# Antibody Fv design against an Adineta ricciae WWE domain protein

The binder, an antibody Fv, covered a lysine- and arginine-rich surface of loops and short strands on a WWE domain-containing protein from Adineta ricciae. The target sequence may represent a single domain of that protein.

Target: MTSCFALYKNTHSLKRKKEERNFFFSKTQWQTKTNAVPDWKPYDSSDNNKIEQAFKAGKNKADLANHAIHLKERMQVHKADFNKQRPVKREVKT

Starting Fv: VH: EVQLQESGTELVKPGASVKISCKASGYTFTNYNMHWVKQRPEQGLEWIGYIYPSDGETKYNEKFKVKATLTADQSSSTAYMQLNSLTSEDSAVYFCKREGELKTGIEYWGQGTTLTVSS VL: DIELTQSPSSLSASLGGKVTITCKASQDLENYLGWYQHKPGKGPRLLIHYANTLVPGIPSRFRGSGSGRDYSFSISNLEGGDIATYYCLQDNYGETFGGGTKLEIK

Predicted structure:
Amino acid sequence: MTSCFALYKNTHSLKRKKEERNFFFSKTQWQTKTNAVPDWKPYDSSDNNKIEQAFKAGKNKADLANHAIHLKERMQVHKADFNKQRPVKREVKT
Amino acid sequence: EVQLQESGTELVKPGASVKISCKASGYTFTNYNMHWVKQRPEQGLEWIGYIYPSDGETKYNEKFKVKATLTADQSSSTAYMQLNSLTSEDSAVYFCKREGELKTGIEYWGQGTTLTVSS
Amino acid sequence: DIELTQSPSSLSASLGGKVTITCKASQDLENYLGWYQHKPGKGPRLLIHYANTLVPGIPSRFRGSGSGRDYSFSISNLEGGDIATYYCLQDNYGETFGGGTKLEIK
Repeated sequence: MTSCFALYKNTHSLKRKKEERNFFFSKTQWQTKTNAVPDWKPYDSSDNNKIEQAFKAGKNKADLANHAIHLKERMQVHKADFNKQRPVKREVKT
Repeated sequence: EVQLQESGTELVKPGASVKISCKASGYTFTNYNMHWVKQRPEQGLEWIGYIYPSDGETKYNEKFKVKATLTADQSSSTAYMQLNSLTSEDSAVYFCKREGELKTGIEYWGQGTTLTVSS
Repeated sequence: DIELTQSPSSLSASLGGKVTITCKASQDLENYLGWYQHKPGKGPRLLIHYANTLVPGIPSRFRGSGSGRDYSFSISNLEGGDIATYYCLQDNYGETFGGGTKLEIK
């Protein structure tokens, strides 16, 4: 199993700061592990936004249509079949 | 078999610090968050925080963010919690808990460490 | 911070009876709520996770239900071994335990 350091690097720093006057957007891409090449598949933009919003809000979980993203466990889980689990990771593209 | 063995019962004076250990065996220590929970008879259970041993990332209950420091030593498969500036309010049983399996919810608890802070 | 209000704080019931405990959250938990049993001298035991899913080995007379901010837990056909304190736990926003419910059986 590959350790995905980026999944939780900001867990305790996700407190909201209401006093920020300027904000910067970084491009972030969440990916899930597959058995194919390449072995990491990016989420589409809609799902990526949902996951990133949950992550920045300090949530442990993000709900997608058919999957739950367990941010603190670093795993995607199929809602109808818990045996279908895939690692996830977060990357900041520069 | 998964086991979590905590350090022994502690009797300490106010103002001191203590470091409670939780030695893990029977699974890959770096693959699961380790949680800490405080139990007092009249206040029930309180979540303190967790650490991910692979990279040392932590998340704390804000109530404990100044009081507690979580660390992990991968080489000994041991998680630690240091409690500082002890008062009688810190007298409690402290549990370590390995995060549960996603499918089943199966989790593992240490036996508990009783901390008594008295003058 | 999530507030998690558990009711009642204590209750007494008869063998073979049924009890219900409720847990109300300050925010939508998206079903990320579990139920623990805690007996003196033992570590807590997770009975139900994700609002209504039994942990393996837990009897089906333990049940969870609810969604959003409002969750319920029931024990049917009460046995003497059910004497314990019960806690809800939310794990969508860090973790928060409810205040607990002491169950006594006459």

All structures and binding effects here came from computation, and none was measured in the laboratory. Binder residues carry H: (heavy chain) or L: (light chain), and target residues have no prefix. Numbering is sequential along each chain. At each step, a script mutated the current lead, and the variant was compared with that lead.

## The heavy-chain loops and the H70–M75 stretch

Step 1 paired H:L102Y/L:Y32K. The CDR-H3 leucine had rested against H70, E73 and M75, and the CDR-L1 tyrosine against K61 and H70. The variant was predicted to bind far worse, and no reliable complex was modelled. Tyrosine may have been too bulky for the leucine's site, or the new lysine may have been repelled by K61.

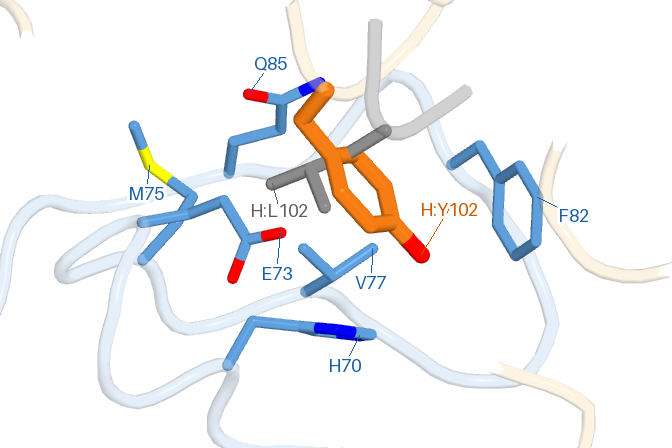
H:L102Y near H70, E73, M75 and F82, with the old side chain in gray, the new one in orange and target residues in blue. Each close-up shows one of several predicted models, with close polar atoms joined by dashes; the discussion ignores those that don't recur across predictions.

Step 2 introduced H:E57Y/H:E99Y/H:K103V/L:N92E. H:E57 had no stable contact, while H:E99 formed a salt bridge with K72 and sat near the like-charged E73. H:K103 touched F82 and hydrogen-bonded to N83, and L:N92 made a backbone-to-backbone hydrogen bond with N60. Predicted affinity was much lower. With four mutations and no trustworthy pose, the cause could not be located.

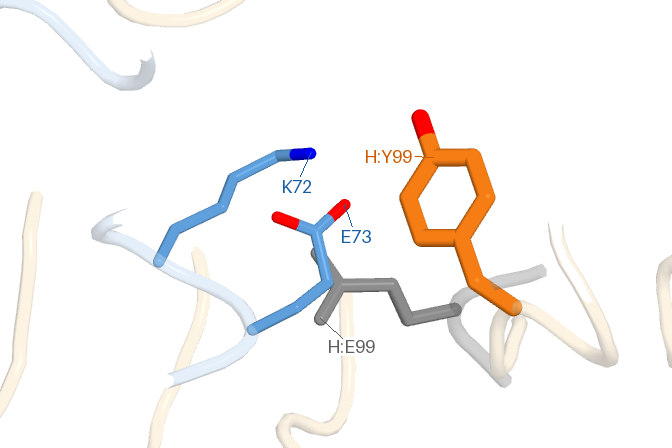
H:E99Y beside K72 and E73, with the variant overlaid on the earlier design's pose.

In step 3, H:Y52Q replaced a CDR-H2 tyrosine that lay against R74. This was predicted to weaken binding greatly, and the Fv could not be placed with confidence. An aromatic ring offers arginine a broad face for packing and cation–π attraction, which glutamine probably could not supply.

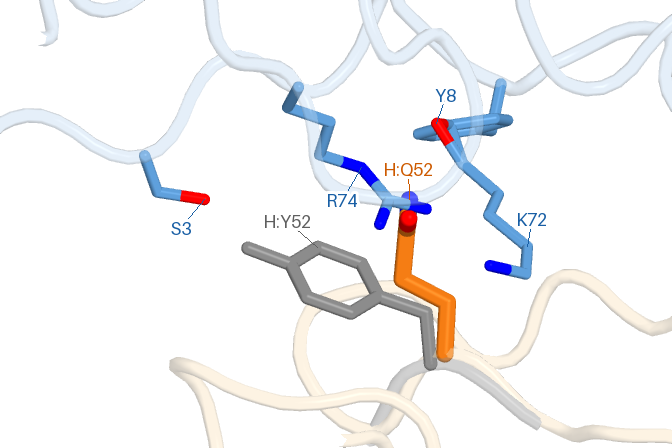
H:Y52Q near K72 and R74, with the variant overlaid on the earlier design's pose.

## The G58–K61 segment and the H70 patch

Step 4 made L:Y32E alone, changing the tyrosine that packed on K61 and H70. The variant was a better predicted binder and became the current lead. The glutamate lay along K61 and formed a salt bridge with it, while the backbone of L:E30 gained a hydrogen bond to K61. A slimmer polar side chain may have suited this spot better than the ring, though this step could not separate shape from charge.

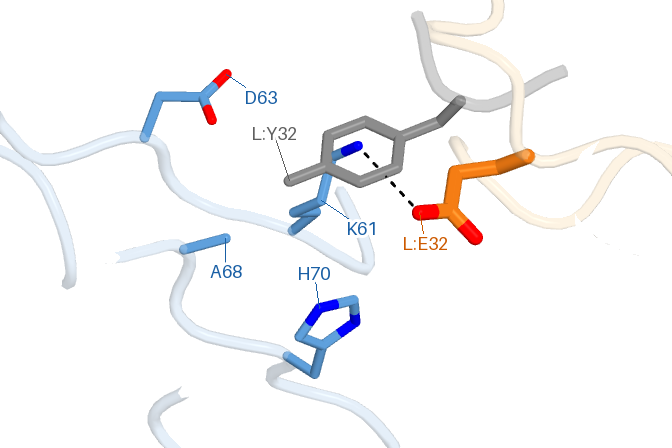
L:Y32E among K61, D63, A68 and H70.

Step 5, H:L102T, altered the leucine that now contacted H70, E73, M75 and F82. It was far inferior by the score and yielded no dependable pose. Threonine is shorter and more polar, so it probably left this partly hydrophobic patch unfilled. Together with step 1, this suggested a site with a narrow size preference.

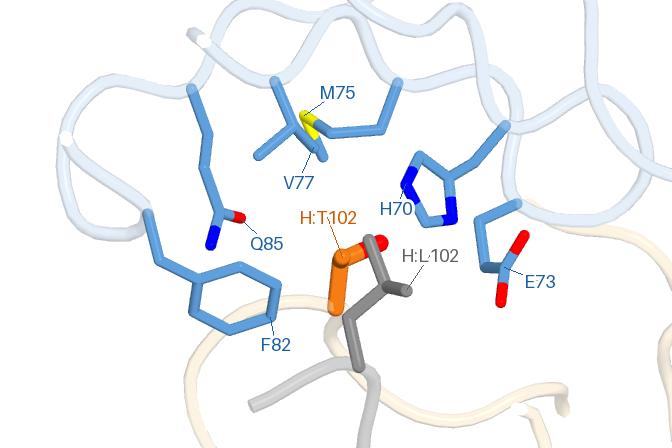
H:L102T facing H70, E73, M75, V77 and F82.

L:Y93S, in step 6, removed a CDR-L3 ring that leaned on K59. Predicted affinity was about the same, so the tyrosine stayed. Serine still touched K59 and added a hydrogen bond to the G58 backbone, while the L:E30 bond to K61 disappeared. The ring appeared dispensable.

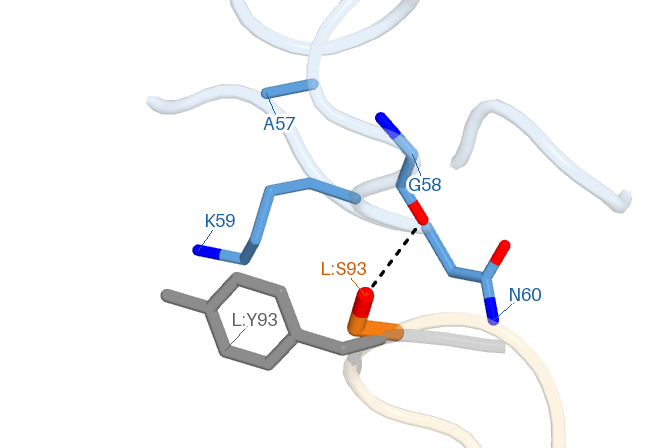
L:Y93S beside A57, G58, K59 and N60.

Step 7 tried L:E32Q, neutralizing the glutamate paired with K61. The variant was predicted to bind about as well, and the current lead kept its glutamate. Glutamine only grazed K61 and H70, but H:L102 reached V77 and L:Y50 reached F82. Either these contacts compensated for the salt bridge, or the gain in step 4 owed more to replacing tyrosine than to adding charge.

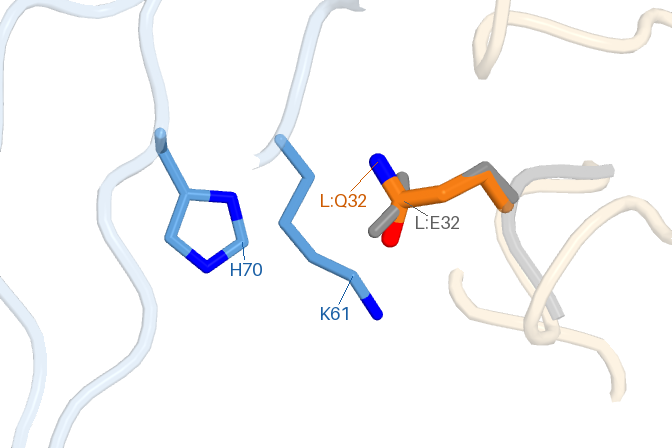
L:E32Q near K61 and H70.

## Around N60, K72 and R74

In step 8, H:N33L replaced a CDR-H1 asparagine that hydrogen-bonded to R74 and the K72 backbone. The result was a much poorer predicted binder. Leucine packed on K72 but could make neither bond. Among other shifts, R74 traded its salt bridge with H:E57 for one with H:D55, and H:K59 lost its bond to N60. The position probably needed a side chain able to hydrogen-bond.

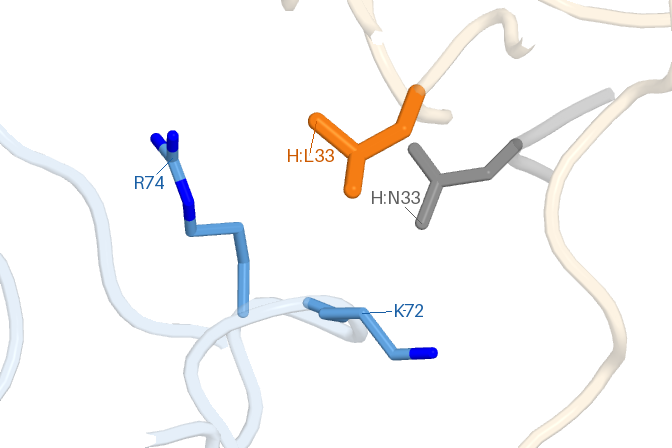
H:N33L next to K72 and R74.

Step 9 was L:G94S, at a glycine whose backbone bonded to N60 and to the backbone of G58. The score did not meaningfully change, and serine was not adopted. The N60 bond persisted and the G58 bond was lost. Because this position bound through its main chain, the side chain may have mattered little.

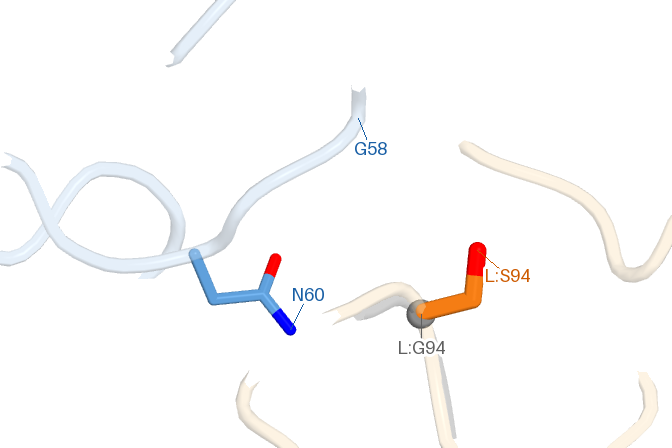
L:G94S alongside G58 and N60.

Step 10 combined H:E57D/L:D91F. H:E57 had formed a salt bridge with R74, and L:D91 had one with K72 plus a backbone hydrogen bond to N60. The pair was predicted to strengthen binding, and both mutations entered the current lead. Both salt bridges were gone: H:D57 rested on F55, and L:F91 only brushed N60 and K72. H:K59 exchanged its bonds to G58 and N60 for packing on F55, H:Y50 left K72, H:K103 reached Q85, and L:Y50 bonded to H70. These contacts did not clearly explain the gain, and neither mutation was tested alone.

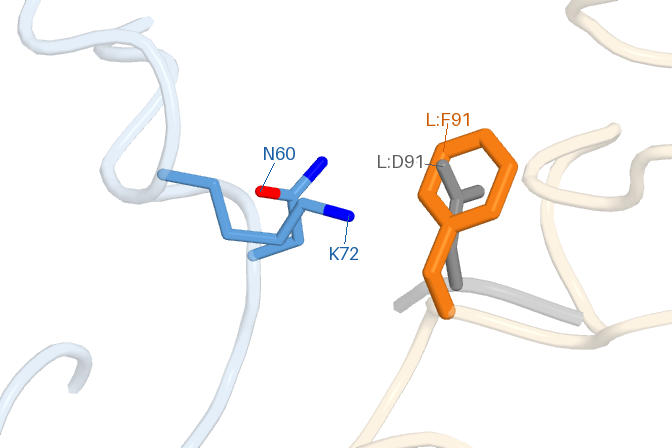
L:D91F beside N60 and K72.

Step 11 brought H:N33E/H:D55N/H:E99Q/L:G94L. H:N33 had bonded to R74 and the K72 backbone, and H:D55 had barely reached R90. H:E99 had paired with K72 close to E73, and L:G94 had a backbone bond to G58. The variant was superior by the score, and all four mutations were carried forward.

H:E33 now formed salt bridges with both K72 and R74, while H:Q99 still packed on K72. H:N55 bonded to the R90 backbone, H:D57 gained a salt bridge with R90, and L:L94 kept the G58 bond, although L:E30 lost its pairing with K59. Moving the negative charge from H:99 to H:33 plausibly served two basic residues while easing repulsion from E73, but no single mutation could be credited.

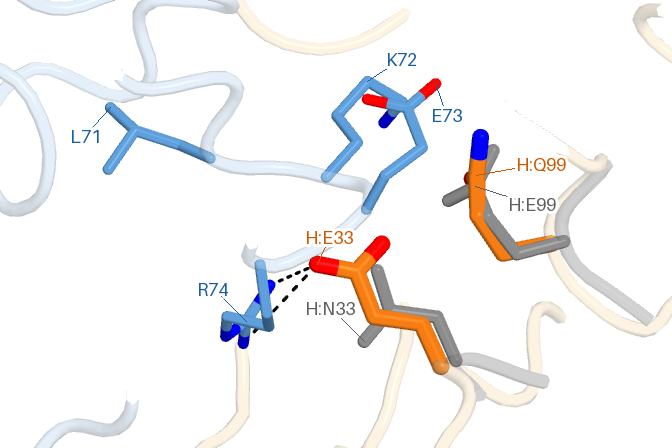
H:N33E and H:E99Q along L71, K72, E73 and R74.

Step 12 applied H:E33D/H:D57E/H:Q99T/L:N92Y. H:E33 had bridged K72 and R74, H:D57 had contacted F55 and R90, H:Q99 had packed on K72, and L:N92 had bonded to K59 and the N60 backbone. Predicted affinity was far lower. H:D33 retained only the R74 salt bridge, H:T99 scarcely reached K72, and the positive H:K97 now lay near that lysine. H:E57 paired with both R74 and R90, and L:Y92 kept the N60 bond but merely packed on K59. Shortening two side chains around K72 at once may have been costly, though the other mutations could also have contributed.

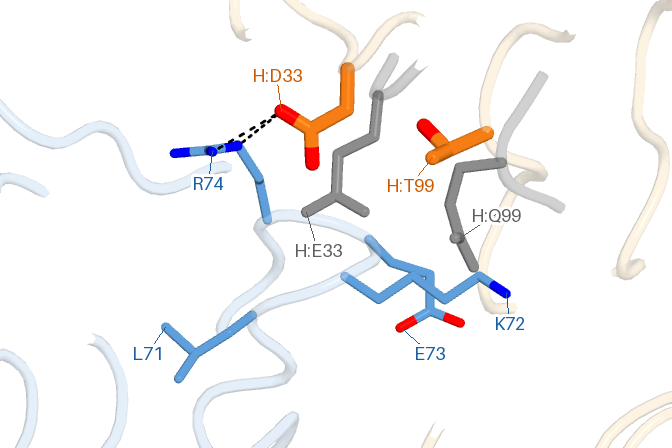
H:E33D and H:Q99T along L71, K72, E73 and R74.

## The interface rim and CDR-H1

Step 13, H:S54G, changed a CDR-H2 serine with no persistent target contact. Predicted binding was essentially unchanged, and the current lead was retained. Glycine made no lasting contact either, consistent with a position outside the interface.

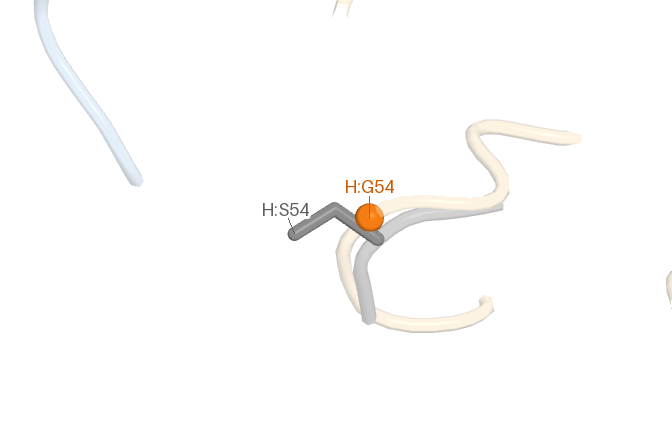
H:S54G, with no target residue near enough to be drawn.

Step 14 joined L:Y93S/L:E95D. The tyrosine now lay on A57, and the glutamate formed a salt bridge with K72. The variant was level with the current lead by the score and was not kept. Serine bonded to the A57 backbone and aspartate preserved the salt bridge, while L:L94 gained packing on G58 and H:E33 lost its pairing with K72. As in step 6, L:93 seemed to tolerate a small side chain.

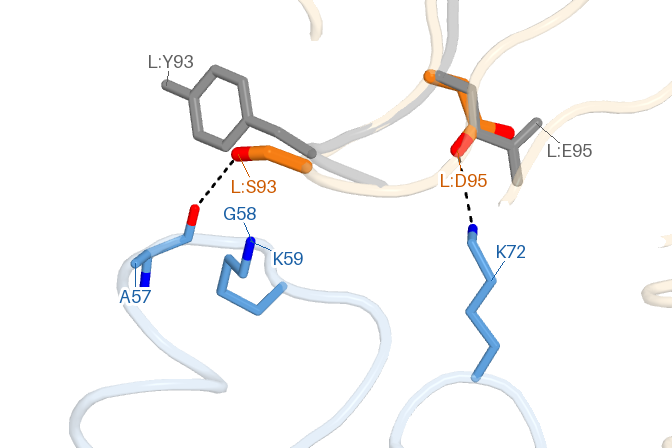
L:Y93S and L:E95D near A57, G58, K59 and K72.

Step 15 made H:Y32H/H:E33S/H:K103L/L:F91Y. H:Y32 had no stable contact, H:E33 bridged K72 and R74, H:K103 lay on F82, and L:F91 packed on N60 and K72. Predicted affinity was similar, so the current lead stood. H:H32 stayed out of contact, H:S33 bonded to the K72 backbone, and H:L103 still touched F82. L:Y91 packed on K72 and bonded to N60 through its backbone. H:D57 gained a salt bridge with R74 and H:Y50 returned to K72, while L:E32 lost contact with N60. The H:33 charge thus appeared replaceable in this setting, perhaps because H:D57 took over at R74.

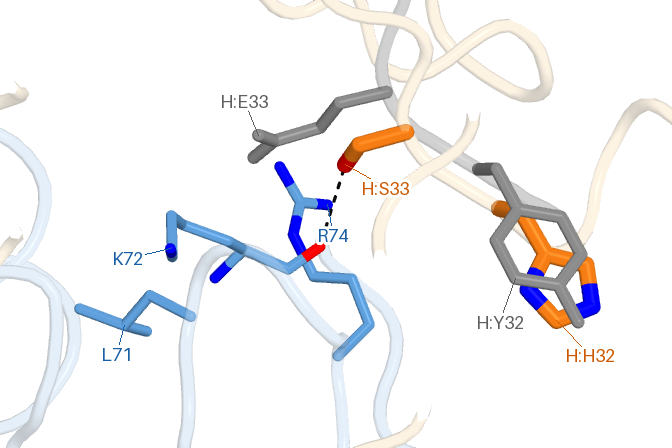
H:E33S and H:Y32H, shown with L71, K72 and R74.

## What the target wants from a binder

The best design was the lead from step 11, which carried H:N33E/H:D55N/H:E57D/H:E99Q and L:Y32E/L:D91F/L:G94L. It had a confidently modelled interface and was predicted to bind far better than the starting Fv.

Final Fv: VH: EVQLQESGTELVKPGASVKISCKASGYTFTNYEMHWVKQRPEQGLEWIGYIYPSNGDTKYNEKFKVKATLTADQSSSTAYMQLNSLTSEDSAVYFCKRQGELKTGIEYWGQGTTLTVSS VL: DIELTQSPSSLSASLGGKVTITCKASQDLENELGWYQHKPGKGPRLLIHYANTLVPGIPSRFRGSGSGRDYSFSISNLEGGDIATYYCLQFNYLETFGGGTKLEIK

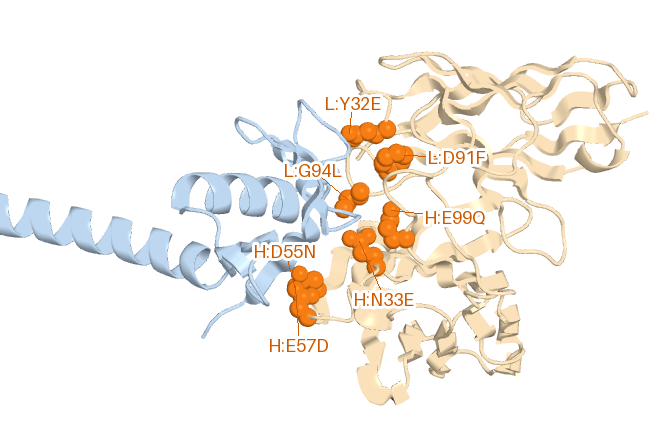
The whole final complex, with the target in pale blue, the binder in pale orange and side chains that differ from the start as orange spheres.

The predictions favored keeping tyrosine at H:52 against R74 and leucine at H:102 against H70, E73, M75 and F82. At H:33, beside K72 and R74, they favored a hydrogen-bonding side chain: glutamate in the best design, with serine tolerated in combination. Across from K61, glutamate or glutamine suited L:32.

The best design also placed glutamine at H:99, phenylalanine at L:91 and an acid at L:95 around K72, with H:N55 and H:D57 toward R90, although none of these was tested alone. L:92 and L:94 held N60 and G58 through backbone bonds, while L:93 and H:54 accepted smaller residues.

The predictions argued most clearly against glutamine at H:52, threonine at H:102 and leucine at H:33, and more tentatively against shortening H:33 and H:99 together. Even on this basic surface, extra salt bridges were no guarantee of higher predicted affinity, and close packing and satisfied hydrogen bonds appeared to matter at least as much.